# Designing a minibinder against a DUF4890 protein

Our target is a DUF4890 domain-containing protein from Flavobacteriaceae.

Target sequence: MKTNYVALALFLILIQSVNAQKTDAEEMAAYQTKTMTAELNLSEEQKPKVAAINTKYAEESANLINADGSMFGKMGDMKAINKRKNAELEKVLNERQMEKYEDDLAPKMRKHMRKHMMG

Starting binder: SLTPEEKKALAKKLTAERKKALSAIKYLEKQIKKNKKDKKKAKDLKEQLEFSQDYAASLAKQIRMVKA

Structure prediction before any mutation:
């Protein structure tokens, strides 16, 4: 009985917070694109492609994190999302940019964005 | 919109879930130290740690939103 009310309440909160969730994902994608542009010296051709990739995957990541489900299931799904994002970025970034992104910049950006979420 | 009772129940559930994530973080930090010579295992543990940190942060935000 009470479990059903909690599940319904989580669903209703997700509906009510859709706009806030969108704004957070847009801010994350903008931060990532700005930082990658500066740190990887993105060309004018690379910028819009990287921005589109960052927007797409920021939305997928936010949806996953905020959805119903177990932490371990979400961990596996997030790993799959990140693998797909890296595969798309690899088609746009050169080898040097991709290496710096994976080894240095992505962990740094993730840590920064986490601090912003904490408030 | 949610009643005060429904908000309290949801905040309690989210808080319990966040506590699990914080426990996972503590465990993973210890495991990374123990395995720093095994680069592949350390990388996998760091990925799990980063997810757990993101999850805990997201839950903290959700708890604030429920209480607001």
């Amino acid at each position: 009985m009470k479990t059903n009310y909690v599940a319904l309440a989580l669903f209703l909160i997700l509906i009510q917070s859709v706009n806030a969730q969108k704004t957070d994902a847009e801010e994350m994608a903008a931060y990532q694109t700005k930082t990658m542009t500066a740190e990887l010296n993105l060309s004018e051709e690379q910028k819009p492609k990287v921005a589109a990739i960052n927007t797409k995957y920021a939305e997928e990541s936010a949806n996953l994190i905020n959805a119903d489900g177990s932490m371990f299931g979400k961990m596996g799904d997030m790993k799959a999302i990140n693998k797909r994002k890296n595969a798309e970025l690899e088609k746009v970034l050169n080898e040097r940019q991709m290496e710096k992104y994976e080894d240095d910049l992505a962990p740094k950006m993730r840590k920064h964005m986490r601090k912003h979420m904490m408030g | 919109s949610l009643t005060p009772e429904e908000k309290k129940a949801l905040a309690k559930k989210l808080t319990a879930e966040r506590k699990k994530a914080l426990s996972a973080i503590k465990y993973l930090e210890k495991q990374i130290k123990k395995n720093k010579k095994d680069k592949k295992k350390a990388k996998d543990l760091k990925e799990q740690l980063e997810f757990s940190q993101d999850y805990a942060a997201s839950l903290a935000k959700q708890i604030r939103m429920v209480k607001a």

Every structure and every outcome here comes from prediction rather than measurement.

## The binder's second helix

Our first candidate, Phe51Ala, probably impairs binding, going by the prediction. In the binder's second helix, Phe51 rests against the target's Lys74, Met75 and Met78. Alanine reaches Met78 and Lys79 instead, and the binder shifts. This greasy patch seems to need more than a methyl group, so the starting design remains the incumbent, our best so far.

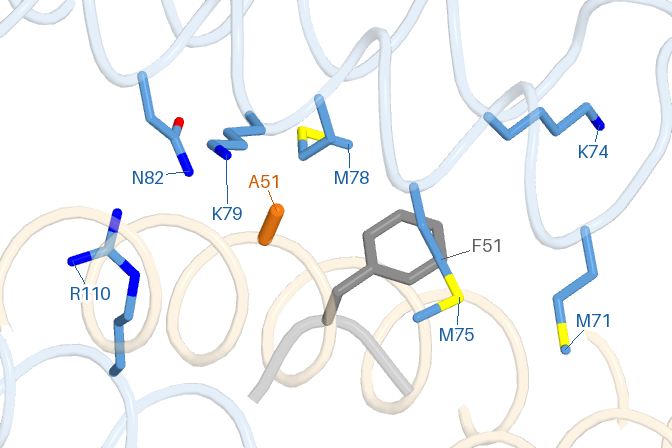
Phe51Ala, with the old side chain gray, the new one orange, and target residues including Lys74, Met75 and Met78 blue. Each close-up shows one of several predicted models, with close polar atoms joined by dashes; the text goes by what most predictions agree on, which may be fewer bonds.

In terms of predicted binding, Gln62Thr is a step backward from the incumbent. Near the end of the same helix, glutamine hydrogen-bonds to the target's Asn66, whereas threonine only grazes its Ser17 and Gln21. A short, branched side chain may fit poorly here, and we keep glutamine.

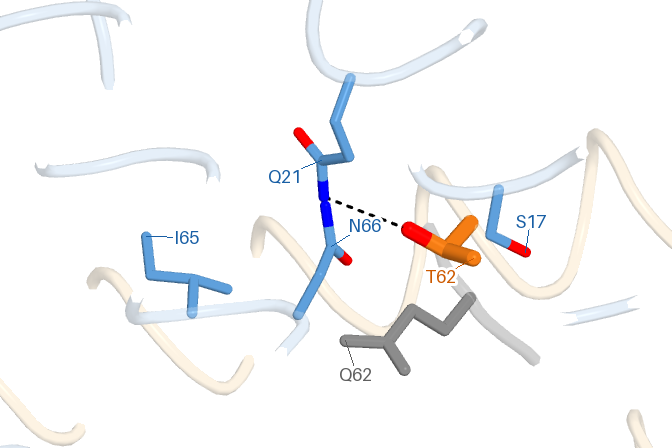
Gln62Thr beside the target's Ser17, Gln21, Ile65 and Asn66.

## The target's methionine patch and arginine pair

Now consider Ala24Phe, in the binder's first helix. Relative to the incumbent, predicted affinity is raised. Alanine hardly reaches the target's Met71, while phenylalanine settles against Met71, Phe72 and Met75. Covering that hydrophobic surface is the likely benefit, and we carry the swap forward.

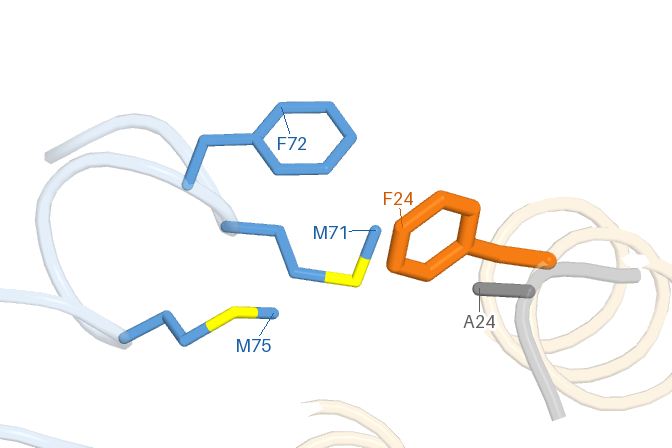
Ala24Phe with the target's Met71, Phe72 and Met75.

If Gln53Lys is engineered into the second helix, the target is expected to find this binder a looser partner. Glutamine lies along the target's Arg114 and hydrogen-bonds to it. Lysine finds no lasting contact, and the binder moves, drawing its Phe24 off the target's Met71. Plausibly, a positive charge is unwelcome beside arginine. Gln53 stays.

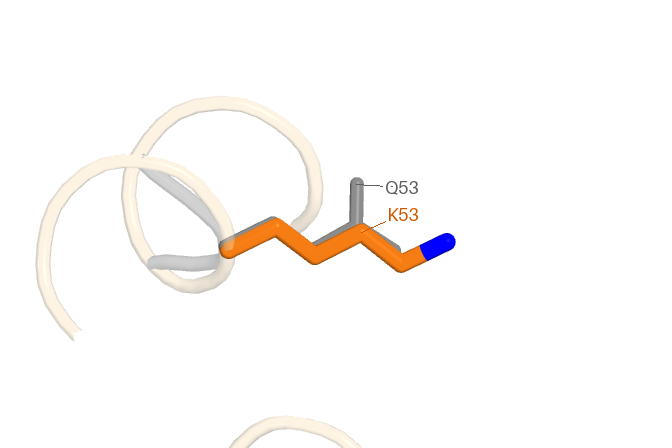
Gln53Lys, with the old binder laid onto the new pose and no target residue near enough to draw.

Glu47Tyr, earlier in that helix, favors binding in the model. Glutamate forms a salt bridge with the target's Lys79. Tyrosine gives that up, but leans on Met75 and Lys79 and hydrogen-bonds to their backbone. A ring with a polar tip apparently offers more here than a charge does, and this candidate becomes the incumbent.

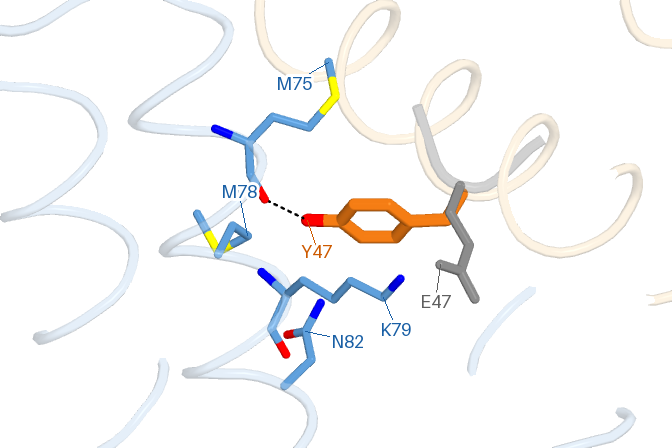
Glu47Tyr among the target's Met75, Met78, Lys79 and Asn82.

For Glu50Asp, the computed call is: better. Both acids sit against the target's Arg110, but the salt bridge moves from Arg110 to Arg114. The charge is the same and the side chain is one carbon shorter, so the gain may come from where the carboxylate sits between the arginines. We adopt Asp50.

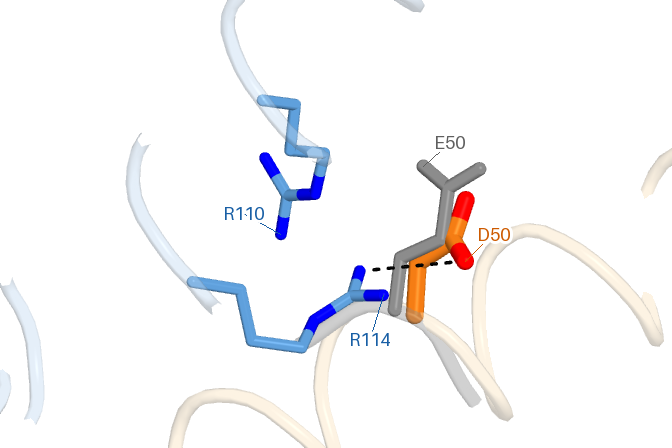
Glu50Asp beside the target's Arg110 and Arg114.

## Across both binder helices

Lys20Glu/Ala57Val/Gln62Arg probably improves binding, the model tells us. In the first helix, Lys20 only brushes the target's Met71, and Glu20 has no stable partner. In the second, Val57 nestles against the target's Arg114 and Met118, where alanine scarcely reaches Met118. Arg62 trades glutamine's now faint contact with the target's Ile65 and Asn66 for a place near the like-charged Lys74, which also gains a hydrogen bond from the binder's Tyr55.

Valine's extra packing is a tempting explanation, but the swaps arrive together and we cannot credit any one. All three go into the incumbent.

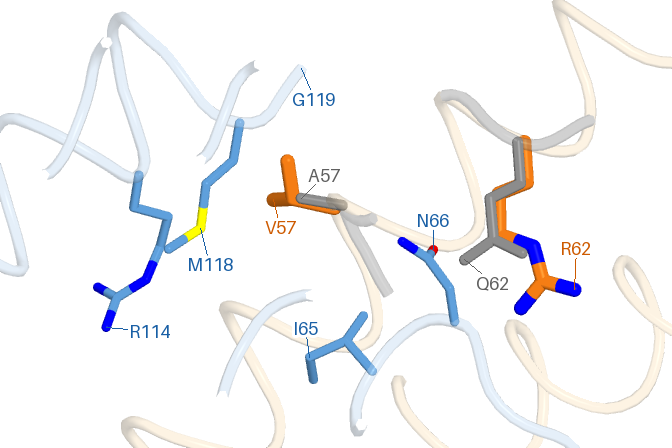
Ala57Val and Gln62Arg with the target's Ile65, Asn66, Arg114 and Met118.

In terms of predicted binding, Asp44Phe/Phe51Trp/Arg62Tyr is a long step backward. In the incumbent, Asp44 pairs with the target's Lys79, and Phe51 fits among the target's Ile65, Lys74, Met75 and Met78. With the new aromatics, the binder cannot be placed reliably, so we have no new contacts to read. Crowding or the missing acid could be responsible, and we keep none of these swaps.

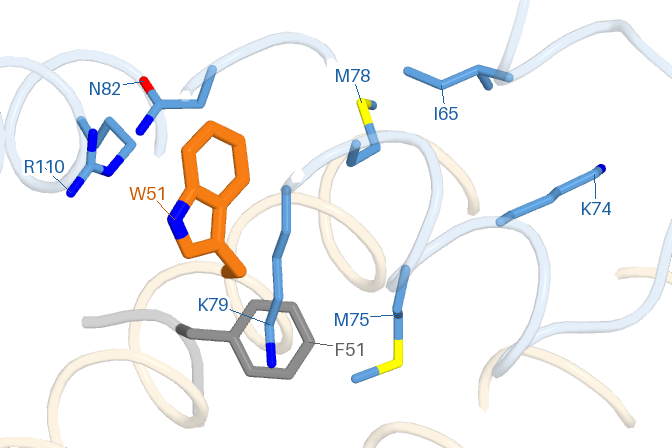
Phe51Trp amid target residues including Ile65, Lys74, Met75 and Met78.

Consider Phe51Tyr alone. Relative to the incumbent, modelled affinity is sharply lowered. The ring still meets the target's Lys74, Met75 and Met78, but no longer Ile65. That is a small change in contacts for so large an effect. One reading is that the added hydroxyl is costly to bury in a mostly nonpolar site. We stay with phenylalanine.

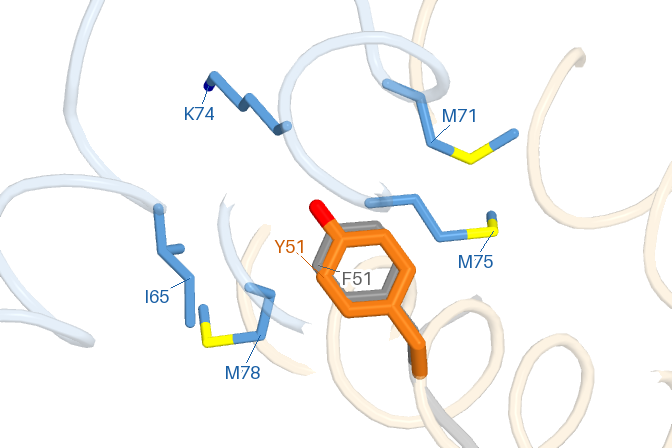
Phe51Tyr with the target's Ile65, Met71, Lys74, Met75 and Met78.

If Ala21Trp/Phe51Glu/Tyr55Trp is built in, the target is predicted to find the binder a far looser partner. The tryptophans do find surface: Trp21 covers the target's Met71 and Met75, and Trp55 its Leu64, Ile65, Lys74 and Met78, though without tyrosine's hydrogen bond. But Glu51 retains only Met75, and the binder's Asp44 loses its salt bridge. A charge in phenylalanine's hydrophobic site is the natural suspect, although this candidate does not isolate it. The incumbent stands.

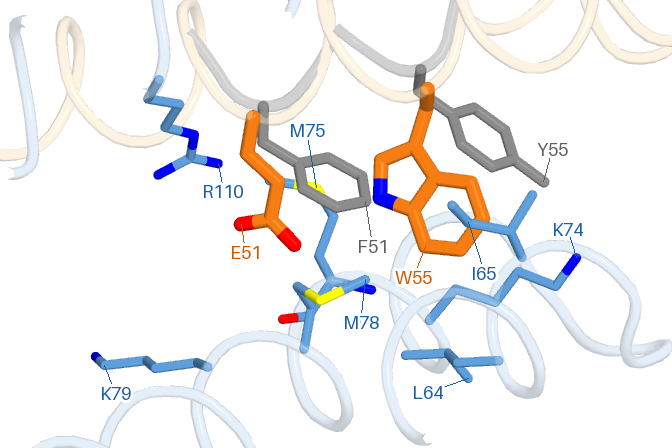
Tyr55Trp and Phe51Glu near the target's Leu64, Ile65, Lys74, Met75 and Met78, with the old binder laid onto the new pose.

Asp50Leu, facing the target's arginines, disfavors binding in the prediction. Leucine still touches Arg110, but aspartate's salt bridge and backbone hydrogen bond to Arg114 are gone, as is the hydrogen bond from the binder's Gln53. Packing alone seems a poor substitute for an acid here, so Asp50 remains.

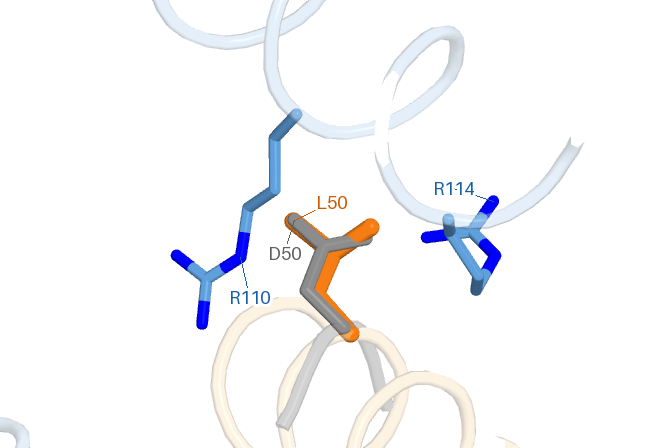
Asp50Leu beside the target's Arg110 and Arg114.

Back in the first helix, the computed call on Phe24Leu is: no real difference. Leucine holds on to the target's Met71 and Phe72 and lets go of Met75. Set beside the alanine comparison, this suggests that hydrophobic bulk matters more than an aromatic ring. The incumbent keeps Phe24.

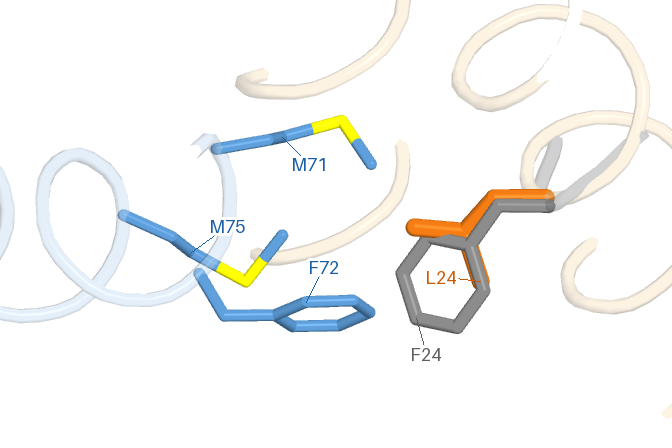
Phe24Leu with the target's Met71, Phe72 and Met75.

## Beside the target's Asn66

Arg62Lys probably makes no difference to predicted binding. Arginine sits close to the target's positively charged Lys74, while lysine hydrogen-bonds to its Asn66. You might expect that to help, yet either long, flexible, polar side chain appears to serve. We retain Arg62.

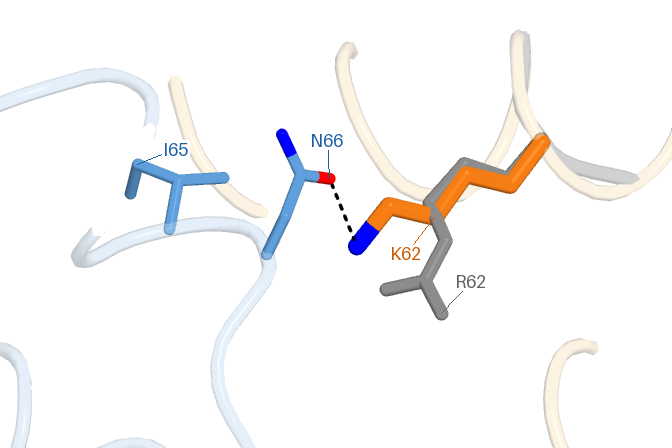
Arg62Lys near the target's Ile65 and Asn66, with the old binder laid onto the new pose.

In terms of modelled binding, Arg62Ile is a large step backward from the incumbent. Isoleucine removes the like-charge pairing, but merely skims the target's Ser17, Gln21 and Asn66. The binder's Phe24 also slips off the target's Met75, though Phe24Leu loses that contact harmlessly. The contacts leave the size of the drop unexplained. Like threonine, isoleucine branches next to the backbone, which may suit this helical position badly. Arginine stays.

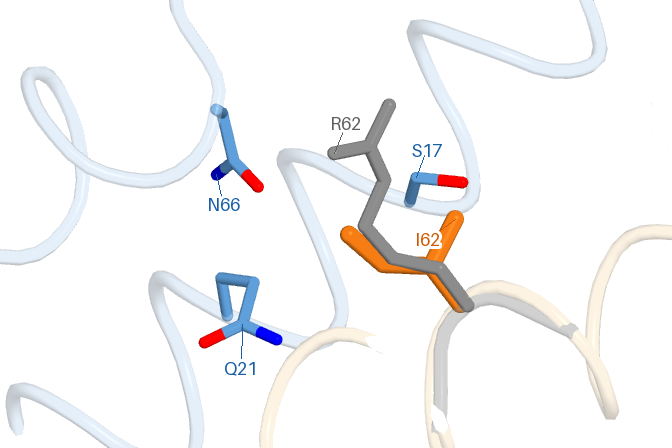
Arg62Ile near the target's Ser17, Gln21 and Asn66, with the old binder laid onto the new pose.

## Along the target from Met71 to Lys79

Consider Asp44Gln, early in the binder's second helix. Predicted affinity is lowered. Aspartate makes a salt bridge with the target's Lys79, and neutral glutamine holds on to nothing consistently. The negative charge seems to be what counts, and we keep it.

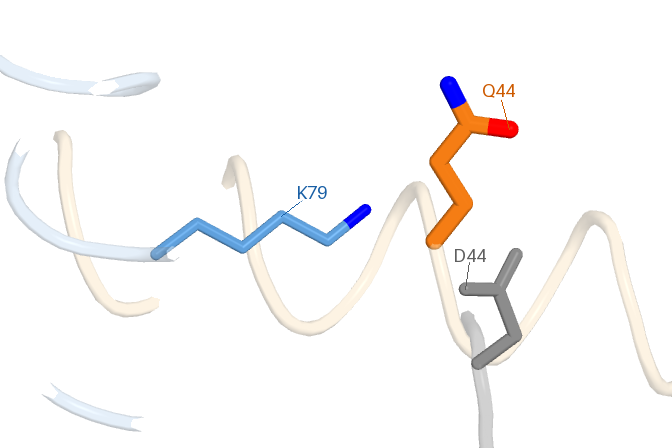
Asp44Gln beside the target's Lys79.

If Ser52Asp goes into the same helix, the target is expected to find a much looser partner. Serine only brushes the target's Met71 and Met75, and aspartate just Met71. Nearby, though, the binder's Phe24 and Tyr47 both lose their hold on Met75. A carboxylate, which prefers water, may unsettle the hydrophobic packing around it. We keep serine.

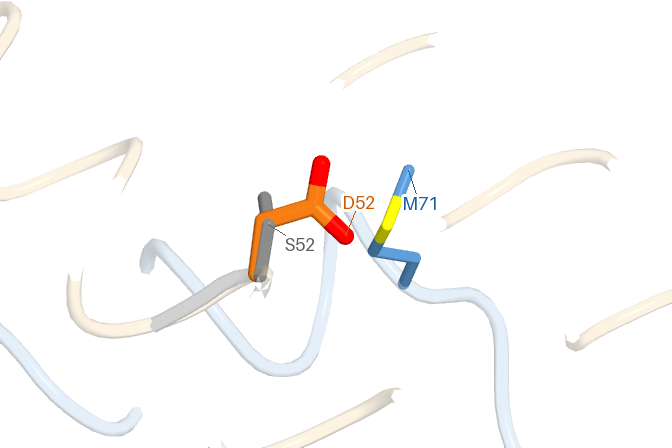
Ser52Asp near the target's Met71, with the old binder laid onto the new pose.

## The whole interface

Our best design overall carries Lys20Glu/Ala24Phe/Glu47Tyr/Glu50Asp/Ala57Val/Gln62Arg. It is predicted to bind far better than the starting design, and its interface is modelled with confidence.

Final binder: SLTPEEKKALAKKLTAERKEALSFIKYLEKQIKKNKKDKKKAKDLKYQLDFSQDYAVSLAKRIRMVKA

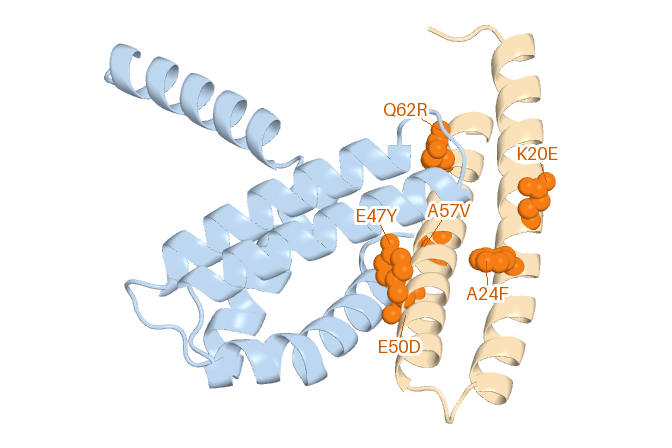
The final complex, with the target pale blue, the binder pale orange, and side chains that differ from the start as orange spheres.

So what does this target want? Over its methionine patch, the predictions favor a binder with phenylalanine at 51, tyrosine at 47, and a sizeable hydrophobic residue, phenylalanine or leucine, at 24. Around that core they favor polar partners for the target's positive charges: the binder's Asp44 for Lys79, and its Asp50 and Gln53 for Arg114. Binder position 62 does well with a long, polar side chain such as arginine or lysine. Val57 adds packing against the target's Met118, though its own contribution is untested.

The predictions argue against shrinking binder position 51 or making it polar, even by one hydroxyl. They also disfavor an acid at 52, lysine at 53, threonine or isoleucine at 62, and giving up the negative charge at 44 or 50.